Substitutions in a minibinder against a PTS EIIB type-3 domain

The surface covered by the binder was a patch of helices and loops on a PTS EIIB type-3 domain-containing protein from Bacillota. It combined methionine, proline, leucine and tyrosine side chains with glycines, several uncharged polar residues, a lysine and an arginine. All structures and binding effects described here came from computation, not experiment.

Target sequence: MLKIILVCNNGMSTAMMAKKMNEKSDGYCYVEAYGDGDFMNYLEGCDLILVGPQIRHEIPRIKKFVDASVPVVSMNPSHYGLMNAKGVIDDVKKIMKERK

Starting minibinder, 89 residues: SDEAKLRILEEILTKHRGRFREIFAEQLDASEAELDRIVDEHAREVRRDFRQVLASGRGADLVTEQDVTDEIFILIGEANDRILRRYSQ

The two are predicted to dock like this:
């Protein structure tokens, strides 16, 4: 089960996205959403960091908190706007497959 | 260069922000397909304005149609966030 940290600007919609991803995960992943000032306290065992599209410019800084083997990627804006949790999970599966 | 790109996107999106806020304010129960249709309908107007800016020779190498589409979805997510905060009170 992948541990995913979703880093956001404390918006309720990204918290709802994490909840929807957990509901649709079917045992693939577990998602926790944290603010840009808090996420670094929860990185133990993190397999991938998803970054809310509003703060995608922070990705270089966020990468400094994890080993280079941990992908740090922006959430697709269309999935964000449409609350498409399944689409986000599918994107993650593709990313993890490509990193082998 | 990122500041210049954001200024062009702001110019394109300035007149649409209020309209998107109004359109999506009552969409809490809309299906993904309904939201996709509404976005496609209203995004055509934003994309038309984007092409007019490009035709004027400004920002052709800084801003793509995908950049505009991405910003539209970010605005939608912000509208959803505003709605979600209201119901969490």
């Amino acid at each position: 089960m992948l541990k995913i940290i979703l880093v956001c600007n404390n918006g309720m919609s990204t918290a709802m996205m994490a909840k929807k991803m957990n509901e649709k995960s079917d045992g693939y992943c577990y998602v926790e959403a944290y603010g840009d000032g808090d996420f670094m306290n929860y990185l133990e065992g993190c397999d991938l960091i998803l970054v809310g599209p509003q703060i995608r410019h922070e990705i270089p800084r966020i990468k400094k908190f994890v080993d280079a083997s941990v992908p740090v990627v922006s959430m697709n804006p269309s999935h964000y706007g449409l609350m498409n949790a399944k689409g986000v999970i599918d994107d993650v599966k593709k990313i993890m497959k490509e990193r082998k | 260069s990122d500041e210049a790109k954001l200024r062009i996107l702001e110019e394109i999106l300035t007149k649409h922000r209020g309209r998107f806020r109004e359109i999506f304010a009552e969409q809490l129960d809309a299906s993904e397909a309904e939201l996709d249709r509404i976005v496609d309908e209203h995004a055509r107007e934003v994309r038309r304005d984007f092409r007019q800016v490009l035709a004027s020779g400004r920002g052709a190498d800084l801003v793509t149609e995908q950049d505009v589409t991405d910003e539209i979805f970010i605005l939608i997510g912000e509208a959803n966030d505003r709605i979600l905060r209201r119901y969490s009170q």

The starting design could not be placed on the target with confidence. Each variant was made from, and compared with, the best design up to that point, called the parent sequence. Substitutions always refer to the binder.

With G77A, the binder was expected to bind less tightly. The substitution added a methyl group to a glycine in helix 3. Alanine usually favors a helix more than glycine does, but neither design had a reliable pose, so no contacts could explain the decline. Gly77 was kept.

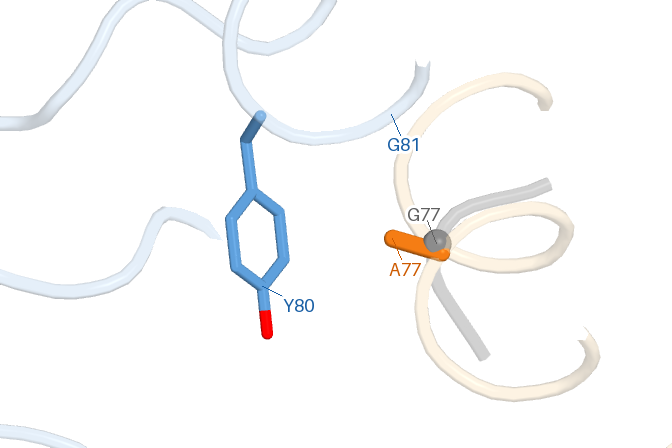
G77A is shown with target Tyr80 and Gly81, with the old side chain in gray, the new one in orange and target residues in blue. Throughout, dashed lines are the polar contacts of just the one model drawn; the text goes by what most predictions agree on, which may be fewer bonds.

Under N80R, the interface was predicted to become stronger. The binder now took up a defined pose, in which Arg80 of helix 3 hydrogen-bonded to the backbone of target Tyr80 and Gly81 and lay against target Met83. Arginine reaches farther than asparagine and can donate hydrogen bonds to several carbonyls at once, which probably suited this spot where a target helix ends. This variant became the parent sequence.

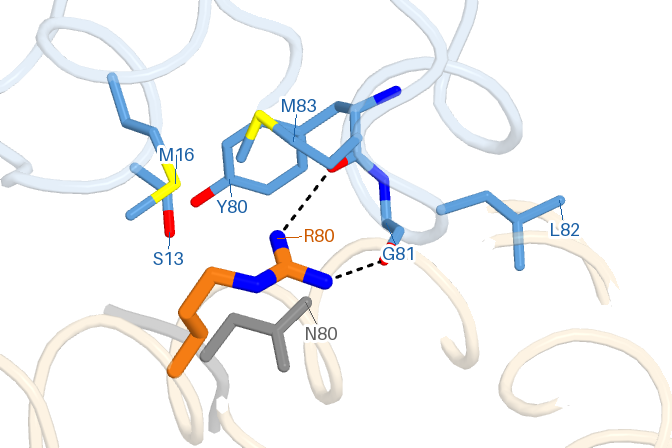
N80R is shown with target Ser13, Met16, Tyr80, Gly81, Leu82 and Met83.

For I74D+L84F, the model expected binding to fall sharply. In the parent sequence, Ile74 rested on target Pro53 and Gln54, and Leu84, farther along helix 3, on target Met12 and Met16. The variant had no dependable pose. Burying a charged aspartate may have been costly, or the phenylalanine may have fitted poorly against the methionines; the two effects were not separated.

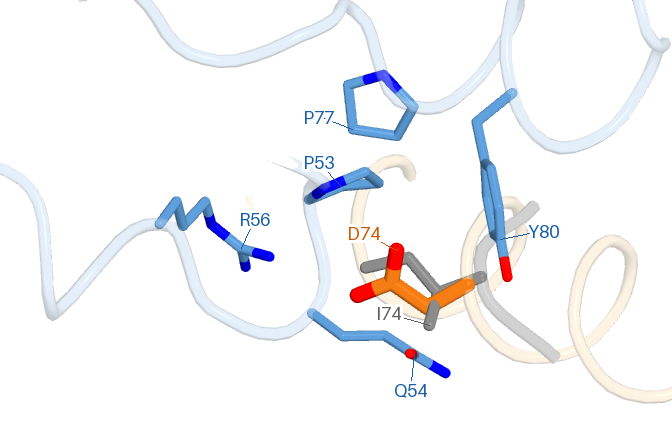
I74D is overlaid on the earlier design's pose, with target Pro53, Gln54, Arg56, Pro77 and Tyr80.

Variant L6F behaved in the model as a binder roughly equivalent to the parent sequence. Neither leucine nor phenylalanine at this helix 1 position made lasting contact with the target, so the larger ring apparently had nothing to add. Leu6 was retained.

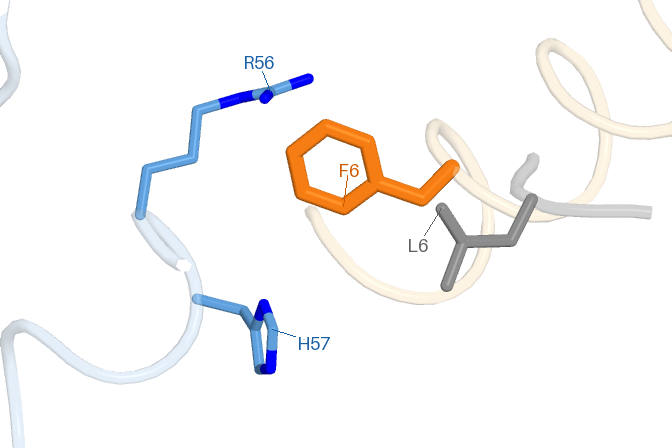
L6F is shown with target Arg56 and His57.

Given Q27F+G77A, the model expected diminished binding. Binder Gln27, in helix 1, had no consistent target contact in the parent sequence, while the backbone of Gly77 hydrogen-bonded to target Ser13. The variant could not be placed reliably. The result agreed with that of G77A alone, although the new phenylalanine may also have contributed.

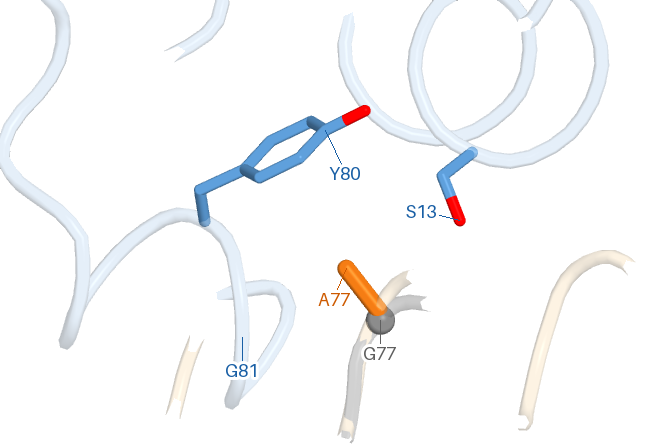
G77A is shown with target Ser13, Tyr80 and Gly81.

With R80K+S88N, the binder was expected to bind less tightly. Binder Arg80 had engaged target Tyr80, Gly81 and Met83, whereas Ser88, in the binder's terminal loop, only grazed target Met12. No clear pose remained after the change. Lysine preserved the positive charge, suggesting that arginine's branched set of hydrogen-bond donors mattered, but an effect of S88N could not be excluded.

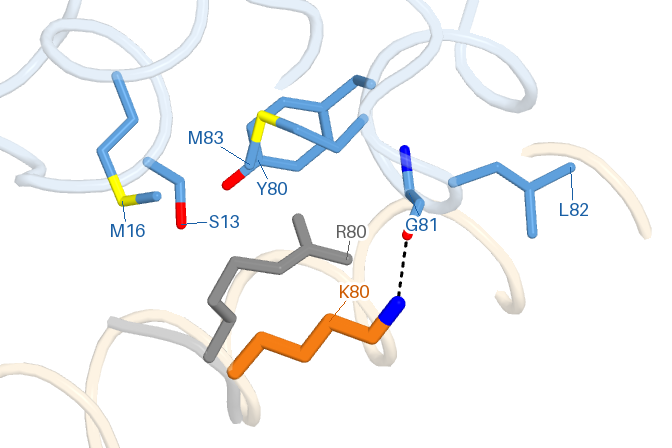
R80K is shown with target Ser13, Met16, Tyr80, Gly81, Leu82 and Met83.

Under G77A+E78R, the interface was predicted to become weaker. Binder Ala77 kept the backbone hydrogen bond to target Ser13 and also met target Tyr80, so the methyl group could be accommodated. Binder Arg78 still lay against target Gln54 but lacked the hydrogen bond that Glu78 had made to it. Elsewhere, binder Glu32 lost its contacts with target Leu82 and Asn84. These losses may have contributed to the decline, which could not be assigned to either substitution alone.

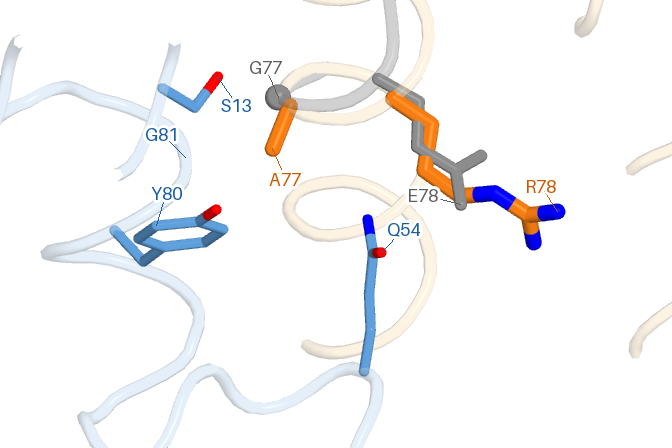
G77A+E78R is shown with target Ser13, Gln54, Tyr80 and Gly81.

For E71W, the model expected binding to fall. Glu71, in binder helix 3, had formed a salt bridge with target Arg56, which the uncharged tryptophan merely brushed. Binder Asp70 took over the pairing with that arginine and binder Arg80 gained a hydrogen bond to target Ser13, while binder Glu32 came away from target Leu82. The new contacts apparently did not make up for the old ones, and Glu71 stayed.

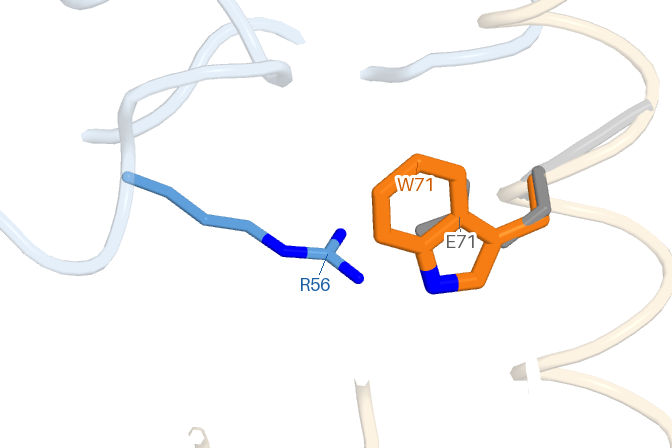
E71W is shown with target Arg56.

Variant L6Q+R80H behaved in the model as a compromised binder. It had no well-defined pose. Because binder Leu6 made no regular target contact and had tolerated phenylalanine, R80H was the likelier cause, though it was not tested alone. Histidine is shorter than arginine and mostly neutral, and may have been unable to bridge to the backbone of target Tyr80 and Gly81.

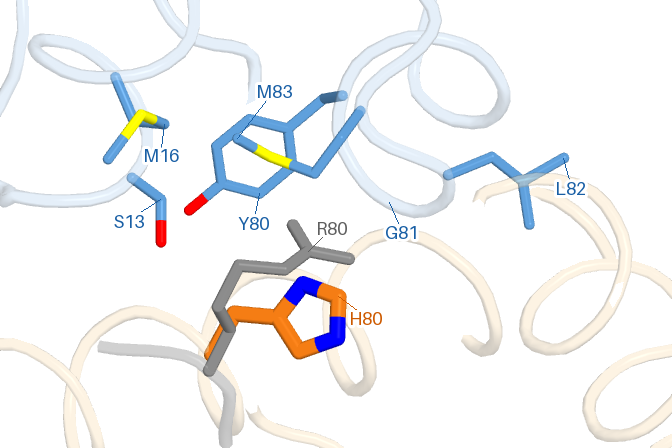
R80H is shown with target Ser13, Met16, Tyr80, Gly81, Leu82 and Met83.

Given G59D+E78Q, the model expected greatly improved binding. The local contacts did not explain the gain. Binder position 59, in a loop, had no persistent target contact as either glycine or aspartate, and Gln78 only skimmed target Gln54 and Tyr80, giving up the hydrogen bond made by Glu78. Elsewhere, however, His16 and Arg19 of binder helix 1 settled against target Leu82, with Arg19 also hydrogen-bonding to its backbone, while binder Glu32 let go of target Leu82 and Asn84. Closer engagement of helix 1 may have produced the gain, but neither substitution could be credited individually. Both were carried forward with N80R in the new parent sequence.

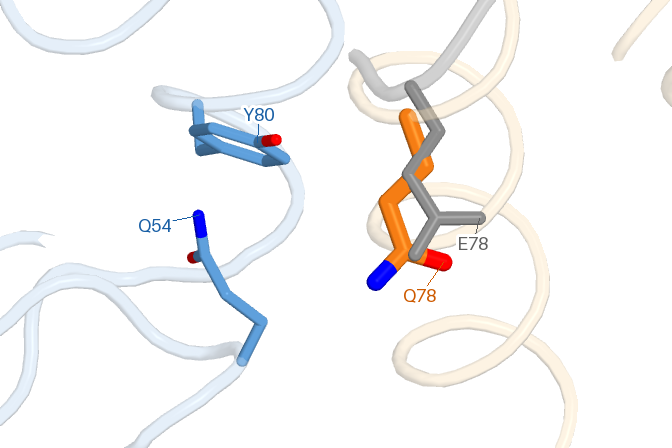
E78Q is shown with target Gln54 and Tyr80.

With E26W+D70H, the binder was expected to bind much less tightly. In the parent sequence, Glu26 of helix 1 formed a salt bridge with target Lys20, and Asp70 of helix 3 sat against target Pro77. Replacing both acids with aromatic side chains left no trustworthy pose. Loss of the charge pair, crowding at the proline, or both could have been responsible.

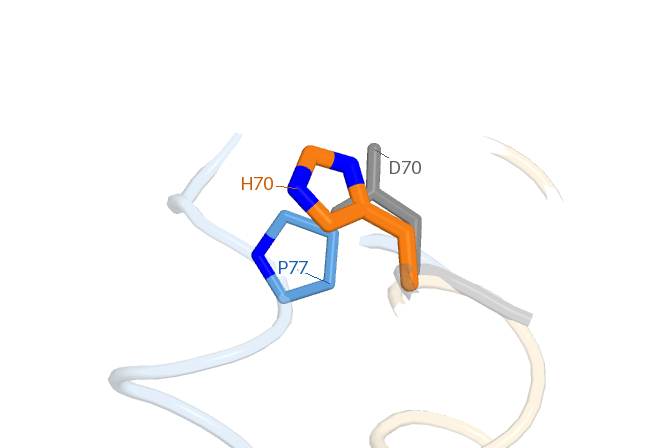
D70H is shown with target Pro77.

Under S88F, the interface was predicted to become neither appreciably stronger nor weaker. Binder Phe88 pressed against target Met12, which the serine had scarcely reached, and binder Phe20 gained contact with target Leu82. Aromatic rings often pair well with methionine, but a contact made from the end of the chain may have been too peripheral to matter. The substitution was not adopted.

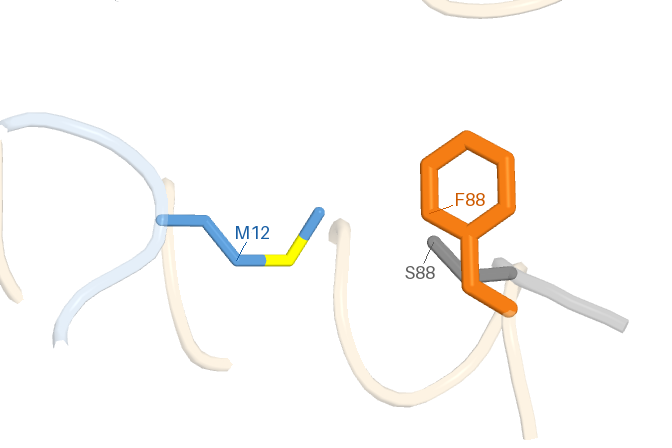
S88F is shown with target Met12.

For D81S, the model expected binding to fall steeply. Asp81, in binder helix 3, had nestled against target Gly11, Met12 and Ser13, hydrogen-bonding to the backbone of the latter two and to the Ser13 side chain. A carboxylate is well suited to the exposed backbone amides at the start of a helix, as found here. The shorter, neutral serine probably could not reproduce this network, and the variant's placement was uncertain.

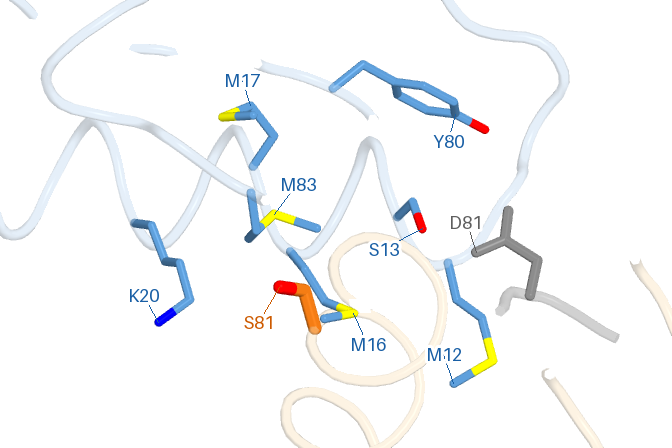
D81S is overlaid on the earlier design's pose, with target Met12, Ser13, Met16, Met17, Lys20, Tyr80 and Met83.

Variant F20T behaved in the model as a binder about equal to the parent sequence. Phe20, in binder helix 1, made only glancing contact with target Gly81 and Leu82, and threonine made none that lasted. The ring therefore seemed to contribute little, but removing it brought no advantage and Phe20 was kept.

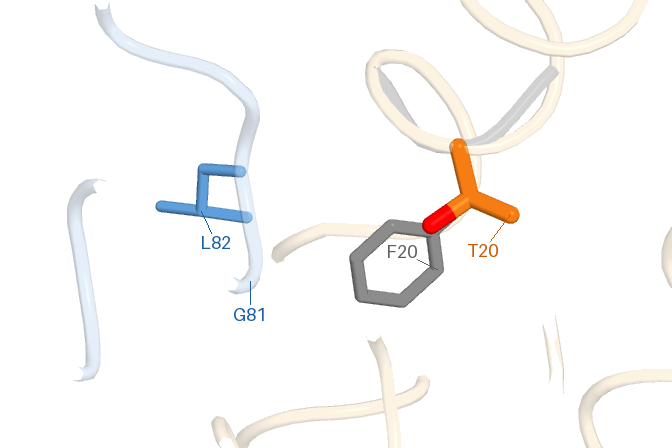
F20T is shown with target Gly81 and Leu82.

Given F73L, the model expected severely diminished binding. Phe73, in binder helix 3, had spread across target Pro77, Ser78, Gly81 and Leu82, and the leucine variant had no reliable pose. Hydrophobicity alone appeared insufficient. A broad, flat ring probably covered the surface left open by the target glycine better than a smaller, branched side chain could.

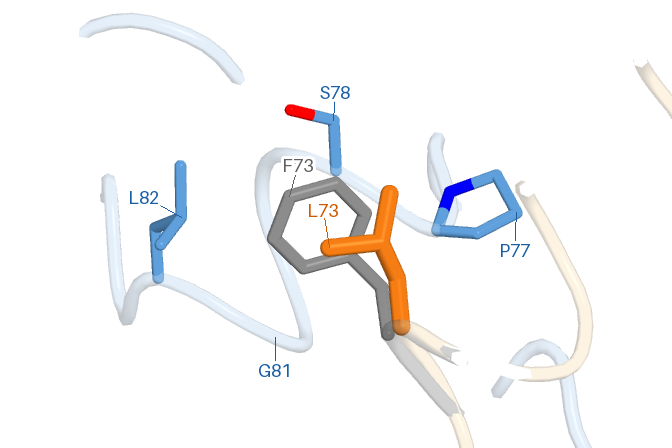
F73L is shown with target Pro77, Ser78, Gly81 and Leu82.

With F73H, the binder was expected to bind far less tightly. Histidine offered a flat ring to the same target patch, yet the pose again became uncertain. That ring is smaller and more polar than phenylalanine's. Together with F73L, this suggested that the position needed size, flatness and nonpolar character in combination.

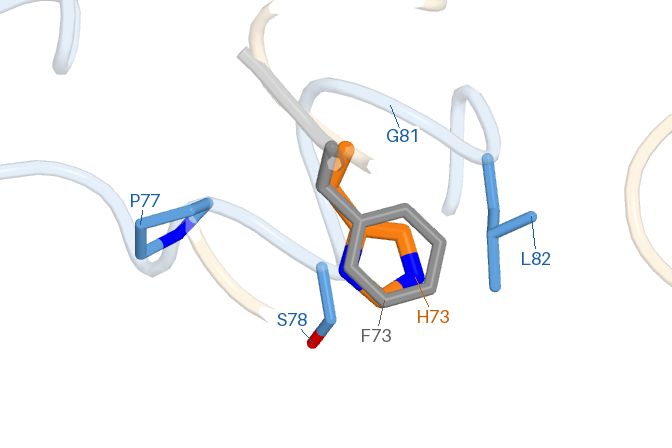
F73H is shown with target Pro77, Ser78, Gly81 and Leu82.

Under I74W, the interface was predicted to become much weaker. Binder Ile74 had fitted against target Pro53, Gln54 and Pro77, whereas the tryptophan variant could not be positioned with confidence. The indole was probably too bulky for this space. The earlier variant containing I74D was also consistent with a preference for a medium-sized nonpolar residue, although it carried a second substitution.

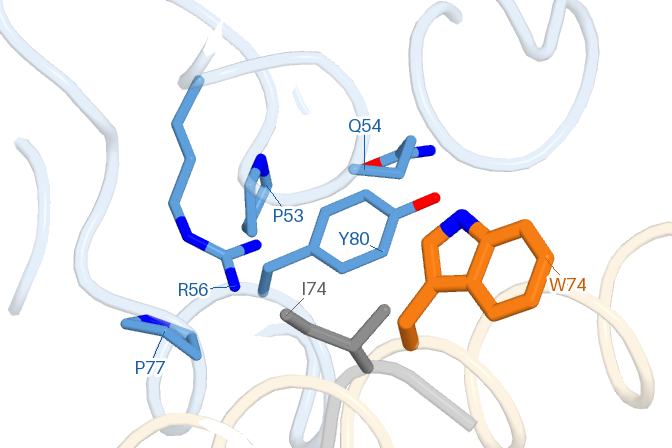
I74W is shown with target Pro53, Gln54, Arg56, Pro77 and Tyr80.

The best design overall carried G59D+E78Q+N80R. It was predicted to bind far better than the starting design, and its interface was modelled with confidence.

Final sequence: SDEAKLRILEEILTKHRGRFREIFAEQLDASEAELDRIVDEHAREVRRDFRQVLASGRDADLVTEQDVTDEIFILIGQARDRILRRYSQ

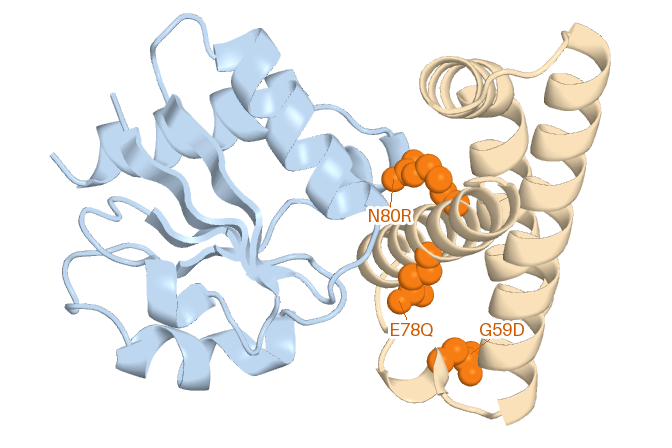
The whole final complex is shown with the target in pale blue, the binder in pale orange and the side chains that differ from the start as orange spheres.

The predictions favored an interface carried by binder helix 3, with two polar anchors directed largely at the target's backbone. These were an arginine at position 80, reaching target Tyr80, Gly81 and Ser13, and an aspartate at position 81, bonded to target Met12 and Ser13. Alongside them, the model preferred phenylalanine at binder position 73 and isoleucine at 74, against the target's prolines and their neighbors. Binder Ile76 met target Gly81, and binder Leu84 covered target Met12 and Met16, although neither was varied on its own.

Helix 1 supplied a second line of contacts, with binder His16, Arg19 and Ile23 around target Leu82, binder Gln27 on target Met16, and binder Glu26 paired with target Lys20. In the binder, the predictions also favored Asp59 and Gln78 as a pair, glycine at 77, glutamate over tryptophan at 71, and leaving the acids at 26 and 70 in place. They argued against shortening the polar anchors, putting a smaller or more polar residue at 73, and placing bulk, or probably charge, at 74. Adding or removing an aromatic ring at the peripheral binder positions 6, 20 and 88 made little difference to predicted binding.